The binder covers a patch of Prp, a ribosomal-processing cysteine protease from Paenibacillus, made of one face of a helix, the neighbouring strands and several loops. Nonpolar side chains lie near the middle of this surface, with polar and charged groups around them. All structures and effects described here come from computer predictions, and none has been confirmed by experiment.

The target sequence is: MITVTLTRNGSDRRIVKFEVSGHANYAKRGQDIVCAGVSAVTVGTVNSIEAVAGVNLPYSIRDGWVSSDIPTQADSSVDERVQLLLESMAVMIGSIQETYGKYVTIQEQFVQ

The starting design, a 68-residue minibinder, is: SPRRKAYLRRRLRRLALIYLMYGGDDPALAAQLSDAAARVNSSDDDEEDERVVDAVEEAVERYVAENQ

The predicted pose of the binder on its target:
């Protein structure tokens, strides 16, 4: 199962981190459409944030998957665009989960 | 240059996507991808950065071939 975890600020619900971990195990490597879909949505969102909002998110690649901390942007309109693209990512992962819920889940956690 | 850096960042993210699609289970390659990303973000040497990204691309191509 792939787990997508959104970490939100408990007071304003702003997304401050995302993590993607695990393996779908839907099909063989290179043929796993669930893995491909989640990968395309997550990496594609990071690319879109740079291309559209002008923000280069820091990211880590670990054995298995990717994570990114989401720093608050000084310009509030830029920060709102970043958050909108991340909320769009959450919706897209949720849509994959609706069909492939045995292989993908999205969850939230909150920090102080 | 800002345009050269943005191009190299996109190239590395595409390589990371490919790596993850083929299992994402090679700690040395993950470190190489991450180190290259950090280098492109901080370096003033676009030509060396491109050589580093070229080397990462070759490593990802080998990884894909091994995990087909």
């Amino acid at each position: 199962m792939i787990t997508v975890t959104l970490t939100r600020n408990g007071s304003d619900r702003r997304i401050v981190k995302f993590e993607v971990s695990g393996h779908a195990n839907y099909a063989k490597r290179g043929q796993d459409i669930v893995c491909a879909g989640v990968s395309a949505v997550t990496v594609g969102t990071v690319n879109s944030i740079e291309a559209v909002a002008g923000v280069n998110l820091p990211y880590s690649i670990r054995d298995g998957w990717v994570s990114s901390d989401i720093p608050t942007q000084a310009d509030s309109s830029v920060d709102e665009r970043v958050q909108l693209l991340l909320e769009s990512m959450a919706v897209m992962i949720g849509s994959i989960q609706e069909t492939y819920g045995k292989y993908v889940t999205i969850q939230e956690q909150f920090v102080q | 240059s800002p345009r050269r850096k943005a191009y190299l960042r996109r190239r590395l993210r595409r390589l990371a996507l490919i790596y993850l699609m083929y299992g994402g289970d090679d700690p040395a390659l993950a470190a190489q991808l991450s180190d290259a990303a950090a280098r492109v973000n901080s370096s003033d040497d676009d030509e060396e950065d491109e050589r580093v990204v070229d080397a990462v691309e070759e490593a990802v191509e080998r990884y894909v071939a091994e995990n087909q």

The binder's first helix runs along the target from Glu50 to Gly30. The loop that follows reaches the target's Arg29, as does the third helix, while the second helix lies against the target's Tyr59 and Ile61. Each variant is built on, and compared with, the best design so far, called the reference.

What does R10A do in the binder's first helix? Predicted affinity stays about the same. Neither the arginine nor the alanine keeps a steady contact with the target, so there seems to be little to lose in this design. The starting design remains the reference.

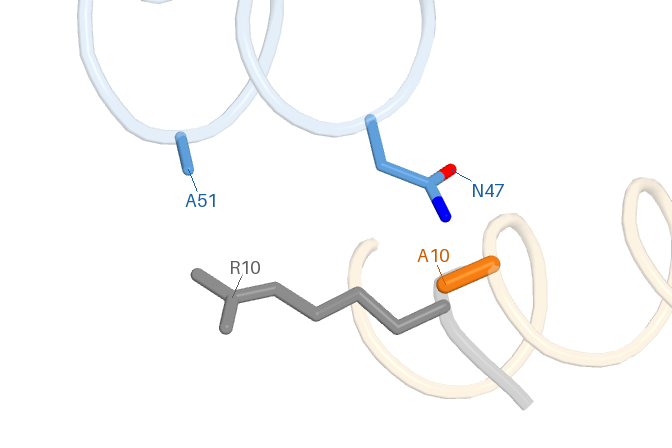
R10A near the target's Asn47 and Ala51, with the old side chain in gray, the new one in orange and target residues in blue. The close-ups each come from a single predicted structure, whose polar contacts are dashed; only those that persist from model to model count as bonds in the text.

How does M21Y, near the end of that helix, fare? It leaves predicted affinity essentially unchanged. The methionine rests against the target's Ala36, while tyrosine also reaches Cys35 and Gly30 and hydrogen-bonds to the Gly30 backbone. However, the binder's Gly24 loses its backbone hydrogen bond to the target's Gly64. Gain and loss may cancel, and the edit is not kept.

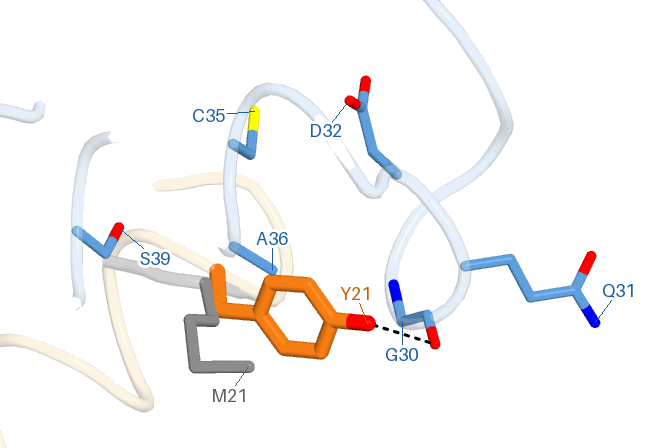
M21Y with the target's Gly30, Cys35, Ala36 and Ser39.

What happens with L17R/L33M, in the first and second helices? Predicted affinity increases greatly. Leu17 only leans on the target's Ser39, whereas arginine hydrogen-bonds to Ser39 and the Ala36 backbone and lies along Ala40 and Val43. Its long stem and polar tip appear to suit this partly nonpolar surface. Met33 touches the target's Ile61, as leucine does, and the binder's Arg10 now meets the target's Asn47. The contacts point toward Arg17, though the edits are not tested separately. This variant becomes the reference.

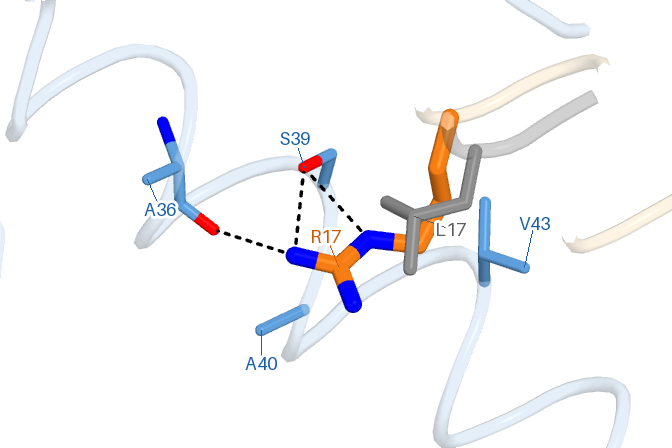
L17R with the target's Ala36, Ser39, Ala40 and Val43.

What about R10N/N41T, again in the first and second helices? The pair is expected to reduce affinity. Thr41 preserves the hydrogen bond to the target's Asn56, but the shorter Asn10 only grazes Asn47. The binder's Arg17 also loses its hydrogen bonds to Ala36 and Ser39, which may account for some of the cost.

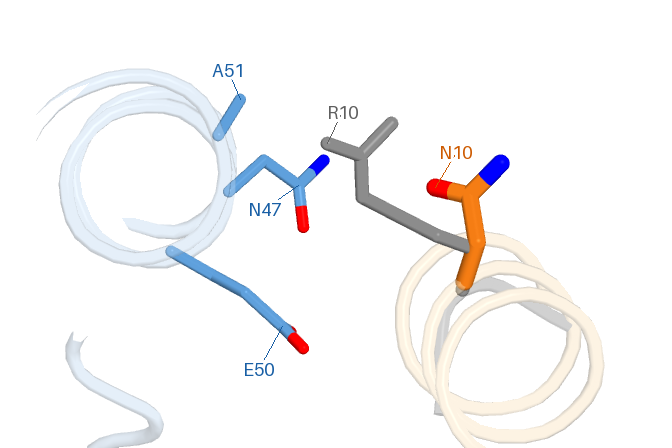
R10N beside the target's Asn47, Glu50 and Ala51.

How does the loop after the first helix respond to G24H/D25W? Predicted affinity decreases sharply. Asp25 forms a salt bridge with the target's Arg29; tryptophan gives this up and lies against Arg62 and Asp63 instead. His24 brushes Arg29, where glycine sits loosely by the target's His23 and Gly64. Losing the charge pair could be to blame, as could losing glycine's freedom to bend the loop.

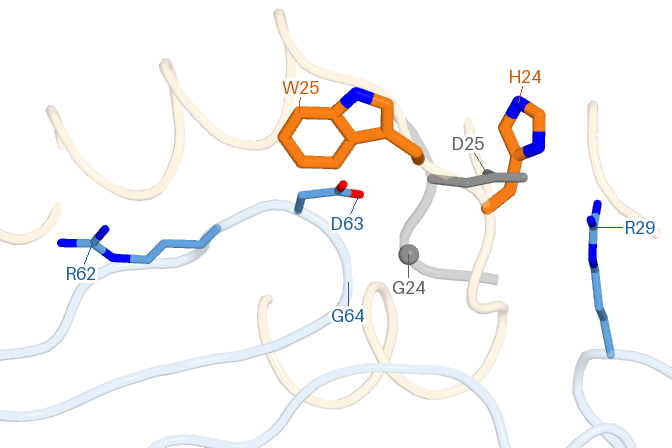
G24H/D25W with the target's Arg29, Arg62, Asp63 and Gly64.

And Y19W/D25W, spanning the first helix and the loop? This variant is expected to reduce affinity greatly. In the reference, Tyr19 rests on the target's Ile61 and Asp25 pairs with Arg29. The variant cannot be placed reliably on the target, so its contacts are unknown. Both variants containing D25W fare badly, which casts suspicion on that edit without isolating it.

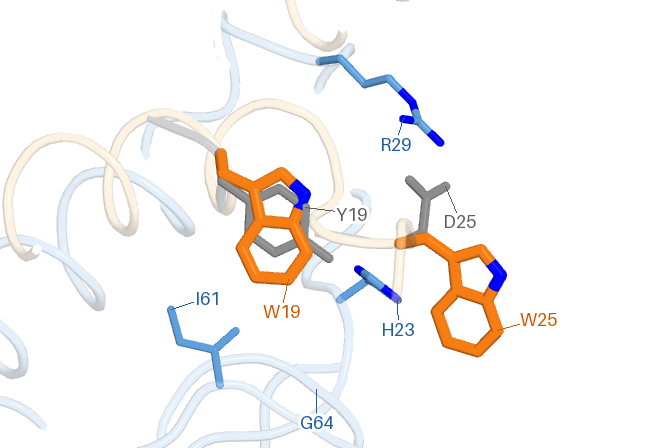
Y19W/D25W laid onto the earlier design's pose, with the target's His23, Arg29, Ile61 and Gly64.

What is the effect of R13W, in the middle of the first helix? A large decrease in predicted affinity follows. Arg13 lies against the target's Val43, Val46 and Tyr59, hydrogen-bonds to Asn47 and Asn56, and forms a salt bridge with Glu50. Tryptophan keeps the nonpolar contacts and adds Val66, but makes none of the polar ones, and the binder's Arg17 loses its hydrogen bonds too. Extra nonpolar surface seems a poor substitute for arginine's charged tip here.

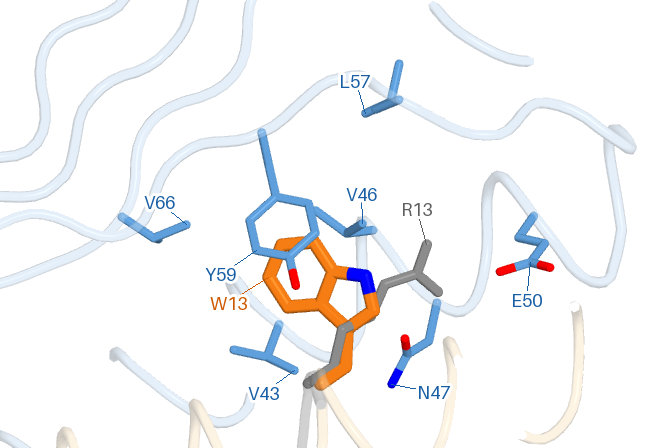
R13W among the target's Val43, Val46, Asn47, Glu50, Tyr59 and Val66.

What comes of Y22R/G23S, where the first helix turns into the loop? Predicted affinity decreases steeply. Arg22 still touches the target's Arg29 and Gly30, but the backbone hydrogen bond from position 22 to Arg29 is gone. Ser23 keeps glycine's backbone bond to the target's His23 and adds contact with Arg29. A positive charge beside Arg29 may be unwelcome, or serine may strain the turn.

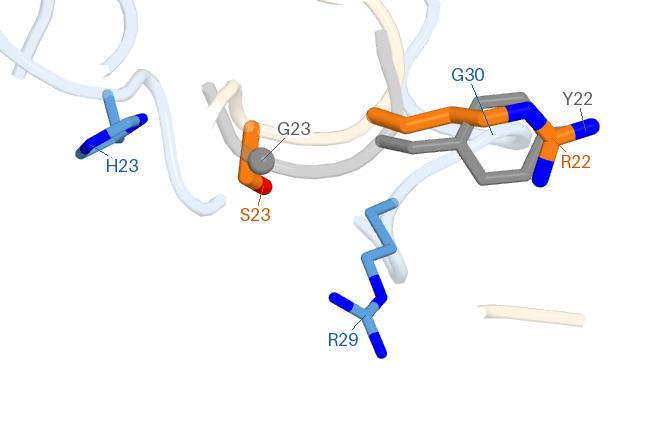
Y22R/G23S with the target's His23, Arg29 and Gly30.

How does R10S do on its own? It is expected to reduce affinity. Serine has no steady target contact, where arginine touches Asn47, and the binder's Arg17 again loses its hydrogen bonds to Ala36 and Ser39. Alanine was tolerated here when Arg10 made no steady contact, so the position may matter only once the arginine reaches the target.

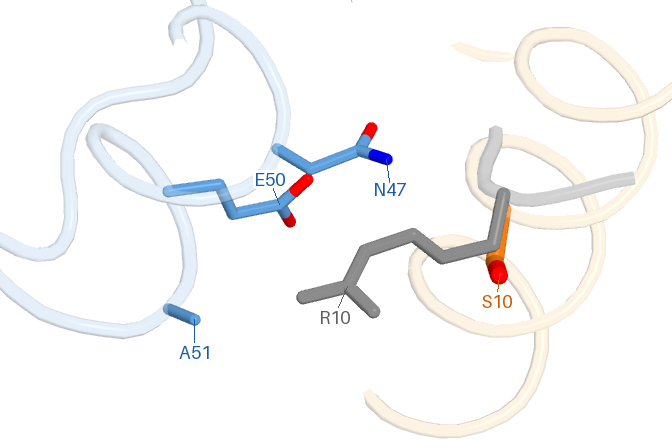
R10S near the target's Asn47, Glu50 and Ala51.

What do the first-helix edits A6R/R17I bring? Predicted affinity decreases. Arg6 makes fuller contact with the target's Glu50 than alanine does, though without a salt bridge. Ile17 touches only Val43 and cannot form arginine's side-chain hydrogen bonds, while the binder's Arg10 loses contact with Asn47. Whatever Arg6 adds appears too little to make up the difference.

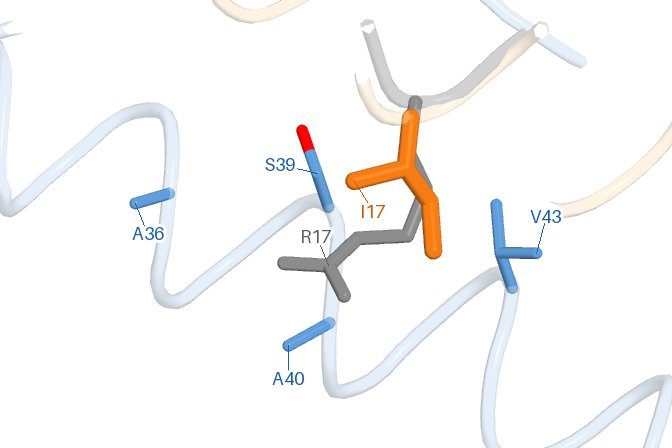
R17I with the target's Ala36, Ser39, Ala40 and Val43.

Does Y63K, in the third helix, change anything? It is expected to reduce affinity. The binder's Tyr63 hydrogen-bonds to the target's Arg29, whereas lysine finds no steady partner. The binder's Tyr22 and Asn67 lose their hydrogen bonds to Arg29 as well. Bringing a like charge near this arginine plausibly unsettles the whole group around it.

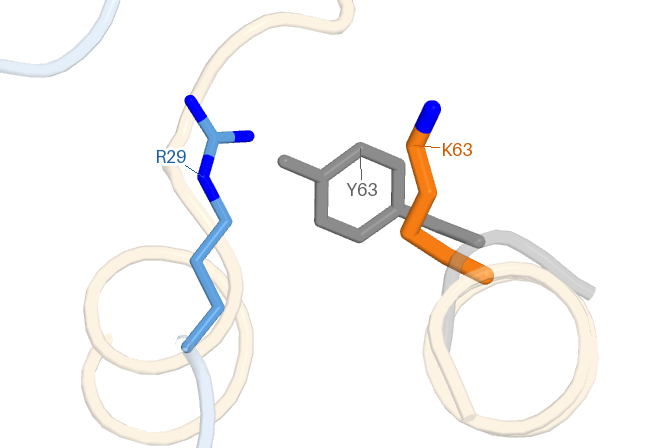
Y63K and the target's Arg29.

What does R17M do by itself? Predicted affinity decreases. Methionine is long and flexible enough to stay against the target's Ser39 and Val43, but it loses the contact with Ala40 and the hydrogen bonds to Ser39 and Ala36. This single edit suggests that arginine's polar tip contributes something its stem cannot. The L17R/L33M design is still the reference.

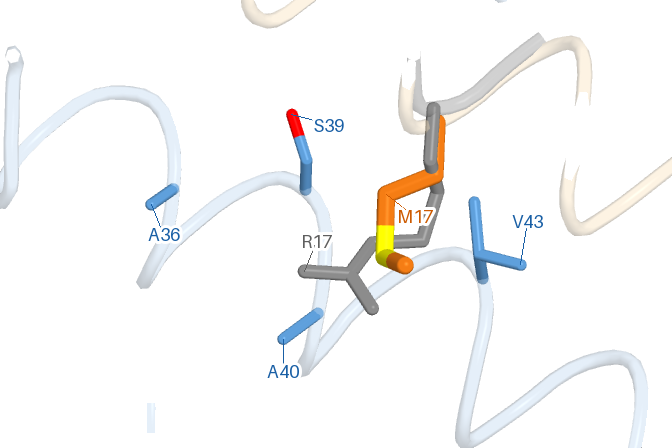
R17M with the target's Ala36, Ser39, Ala40 and Val43.

Where does R14E/S34N, in the first and second helices, lead? The pair is expected to enhance affinity. Position 14 has no steady target contact before or after. Asn34 keeps serine's hydrogen bond to the backbone of the target's Ile61 and also nestles against that residue. Meanwhile, the binder's Arg17 lets go of Ala36 and Ala40 but holds on to Ser39. These mixed changes do not clearly explain the gain, and both edits pass into the new reference.

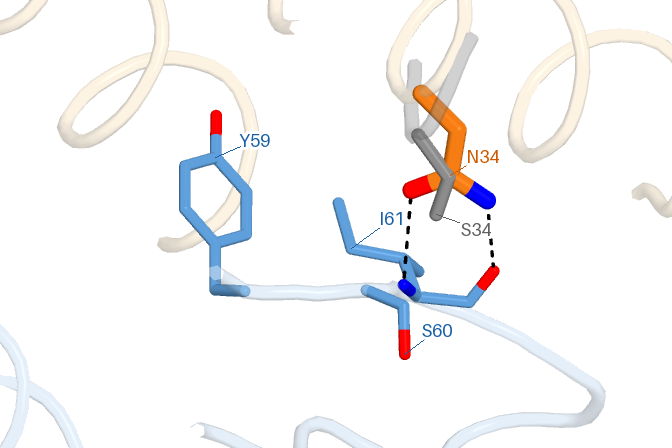
S34N beside the target's Tyr59, Ser60 and Ile61.

What follows from A37I in the second helix? Predicted affinity increases. Alanine sits against the target's Tyr59, while isoleucine makes only glancing contact with Tyr59 and Ile61. A somewhat larger nonpolar side chain is chemically reasonable beside these residues, but the contacts do not account for the improvement. This variant takes over as the reference.

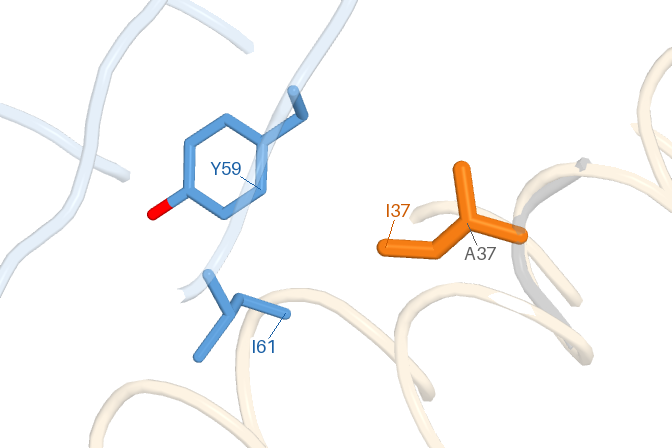
A37I with the target's Tyr59 and Ile61.

What is the result of R17L/N34L? It is expected to reduce affinity substantially. Leu17 keeps only the contact with the target's Val43, and Leu34 touches Ser60 and Ile61 without bonding to the Ile61 backbone. The binder's Leu20 gains the target's Val20 and Trp65, but Met21 loses Gly30 and Ala36, which suggests a shifted helix. Both edits remove a hydrogen bond, and either could contribute.

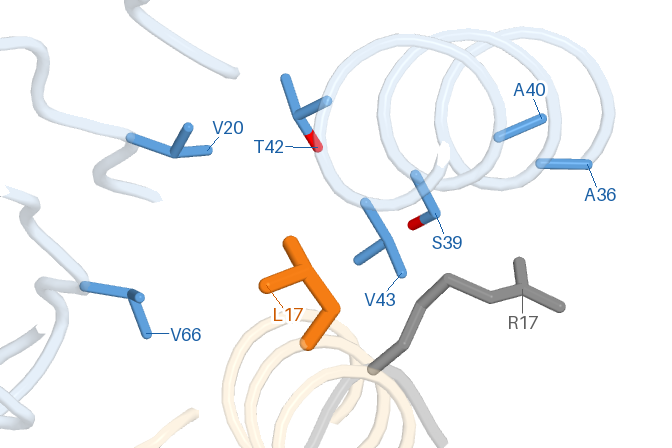
R17L with the target's Val20, Ala36, Ser39, Val43 and Val66.

How does R17V/I37W compare with the reference? Predicted affinity decreases by a wide margin. Val17 touches the target's Ser39 and Val43 but offers Ser39 no side-chain hydrogen bond. Trp37 lies against Asn56 and Tyr59, making firmer contact than isoleucine. That added contact does not rescue the pair, and it remains unclear whether tryptophan's bulk is itself harmful.

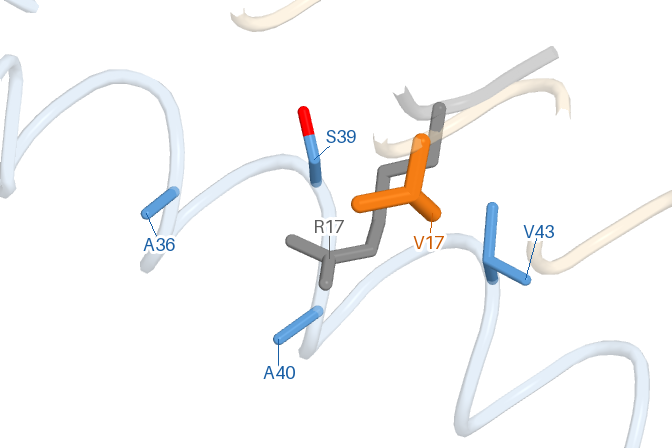
R17V with the target's Ala36, Ser39, Ala40 and Val43.

What happens when R17M/N41Y is introduced? A large reduction in affinity is expected. Met17 again lacks the hydrogen bond to the target's Ser39. Tyr41 trades asparagine's bond to Asn56 for one to the Leu57 backbone, and the binder's Arg13 also loses its bond to Asn56. R17M alone cost less, so tyrosine may add to the damage, although that comparison used an earlier reference.

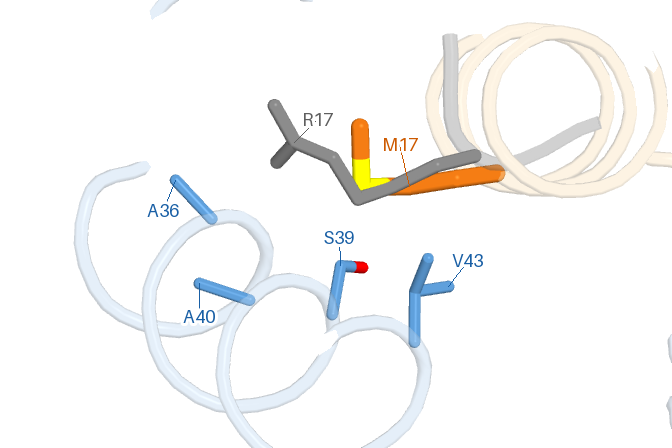
R17M with the target's Ala36, Ser39, Ala40 and Val43.

What about R10T/A16M, both in the first helix? Predicted affinity decreases. Thr10 gives up arginine's contact with the target's Asn47. Met16 touches Tyr59 in addition to Ile61, but the binder's Leu20 and Gly24 both lose their hold on the target's Gly64. The result agrees with the earlier cost of R10S, though the larger side chain at 16 may also nudge the helix.

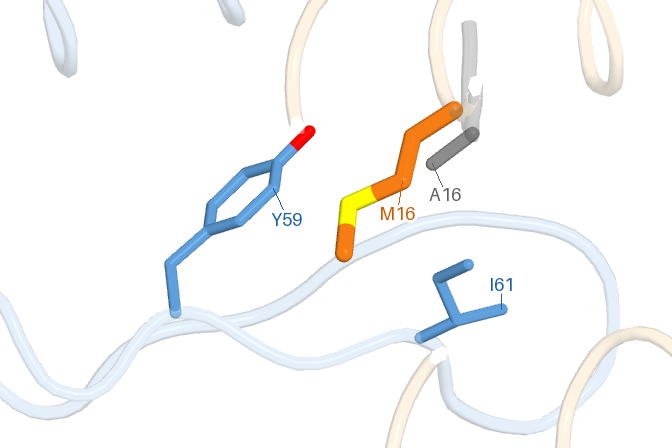
A16M with the target's Tyr59 and Ile61.

The best design overall carries R14E/L17R/L33M/S34N/A37I. Its predicted affinity is far higher than that of the start, and its interface is modelled with confidence.

Its sequence is: SPRRKAYLRRRLRELARIYLMYGGDDPALAAQMNDAIARVNSSDDDEEDERVVDAVEEAVERYVAENQ

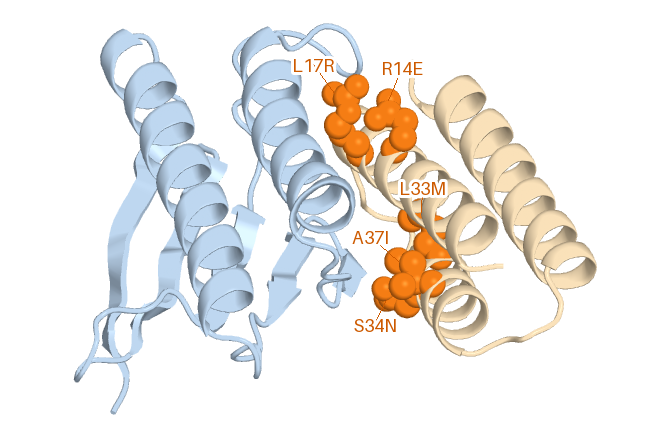
The final complex, with the target in pale blue, the binder in pale orange and the side chains that differ from the start as orange spheres.

On this target, the predictions favor long side chains with polar tips along the binder's first helix. Arg13 spans the target's Val46 and Tyr59 while bonding to Asn47, Asn56 and Glu50, and Arg17 covers Val43 while bonding to Ser39. The binder's Arg9 also pairs with Glu50, and Arg10 is worth keeping once it reaches Asn47.

Around the target's Ile61, the favored design places the binder's Ala16, Tyr19, Met33 and Ile37, with Asn34 bonding to the strand's backbone and Asn41 to nearby Asn56. At the target's Arg29, the predictions favor an acid and hydrogen-bond partners, supplied by Asp25, Tyr63, Asn67 and the Tyr22 backbone. They argue against nonpolar replacements at binder positions 13 and 17, positive charges near Arg29, and enlarging the loop's Gly23, Gly24 and Asp25, although the loop evidence comes only from paired edits.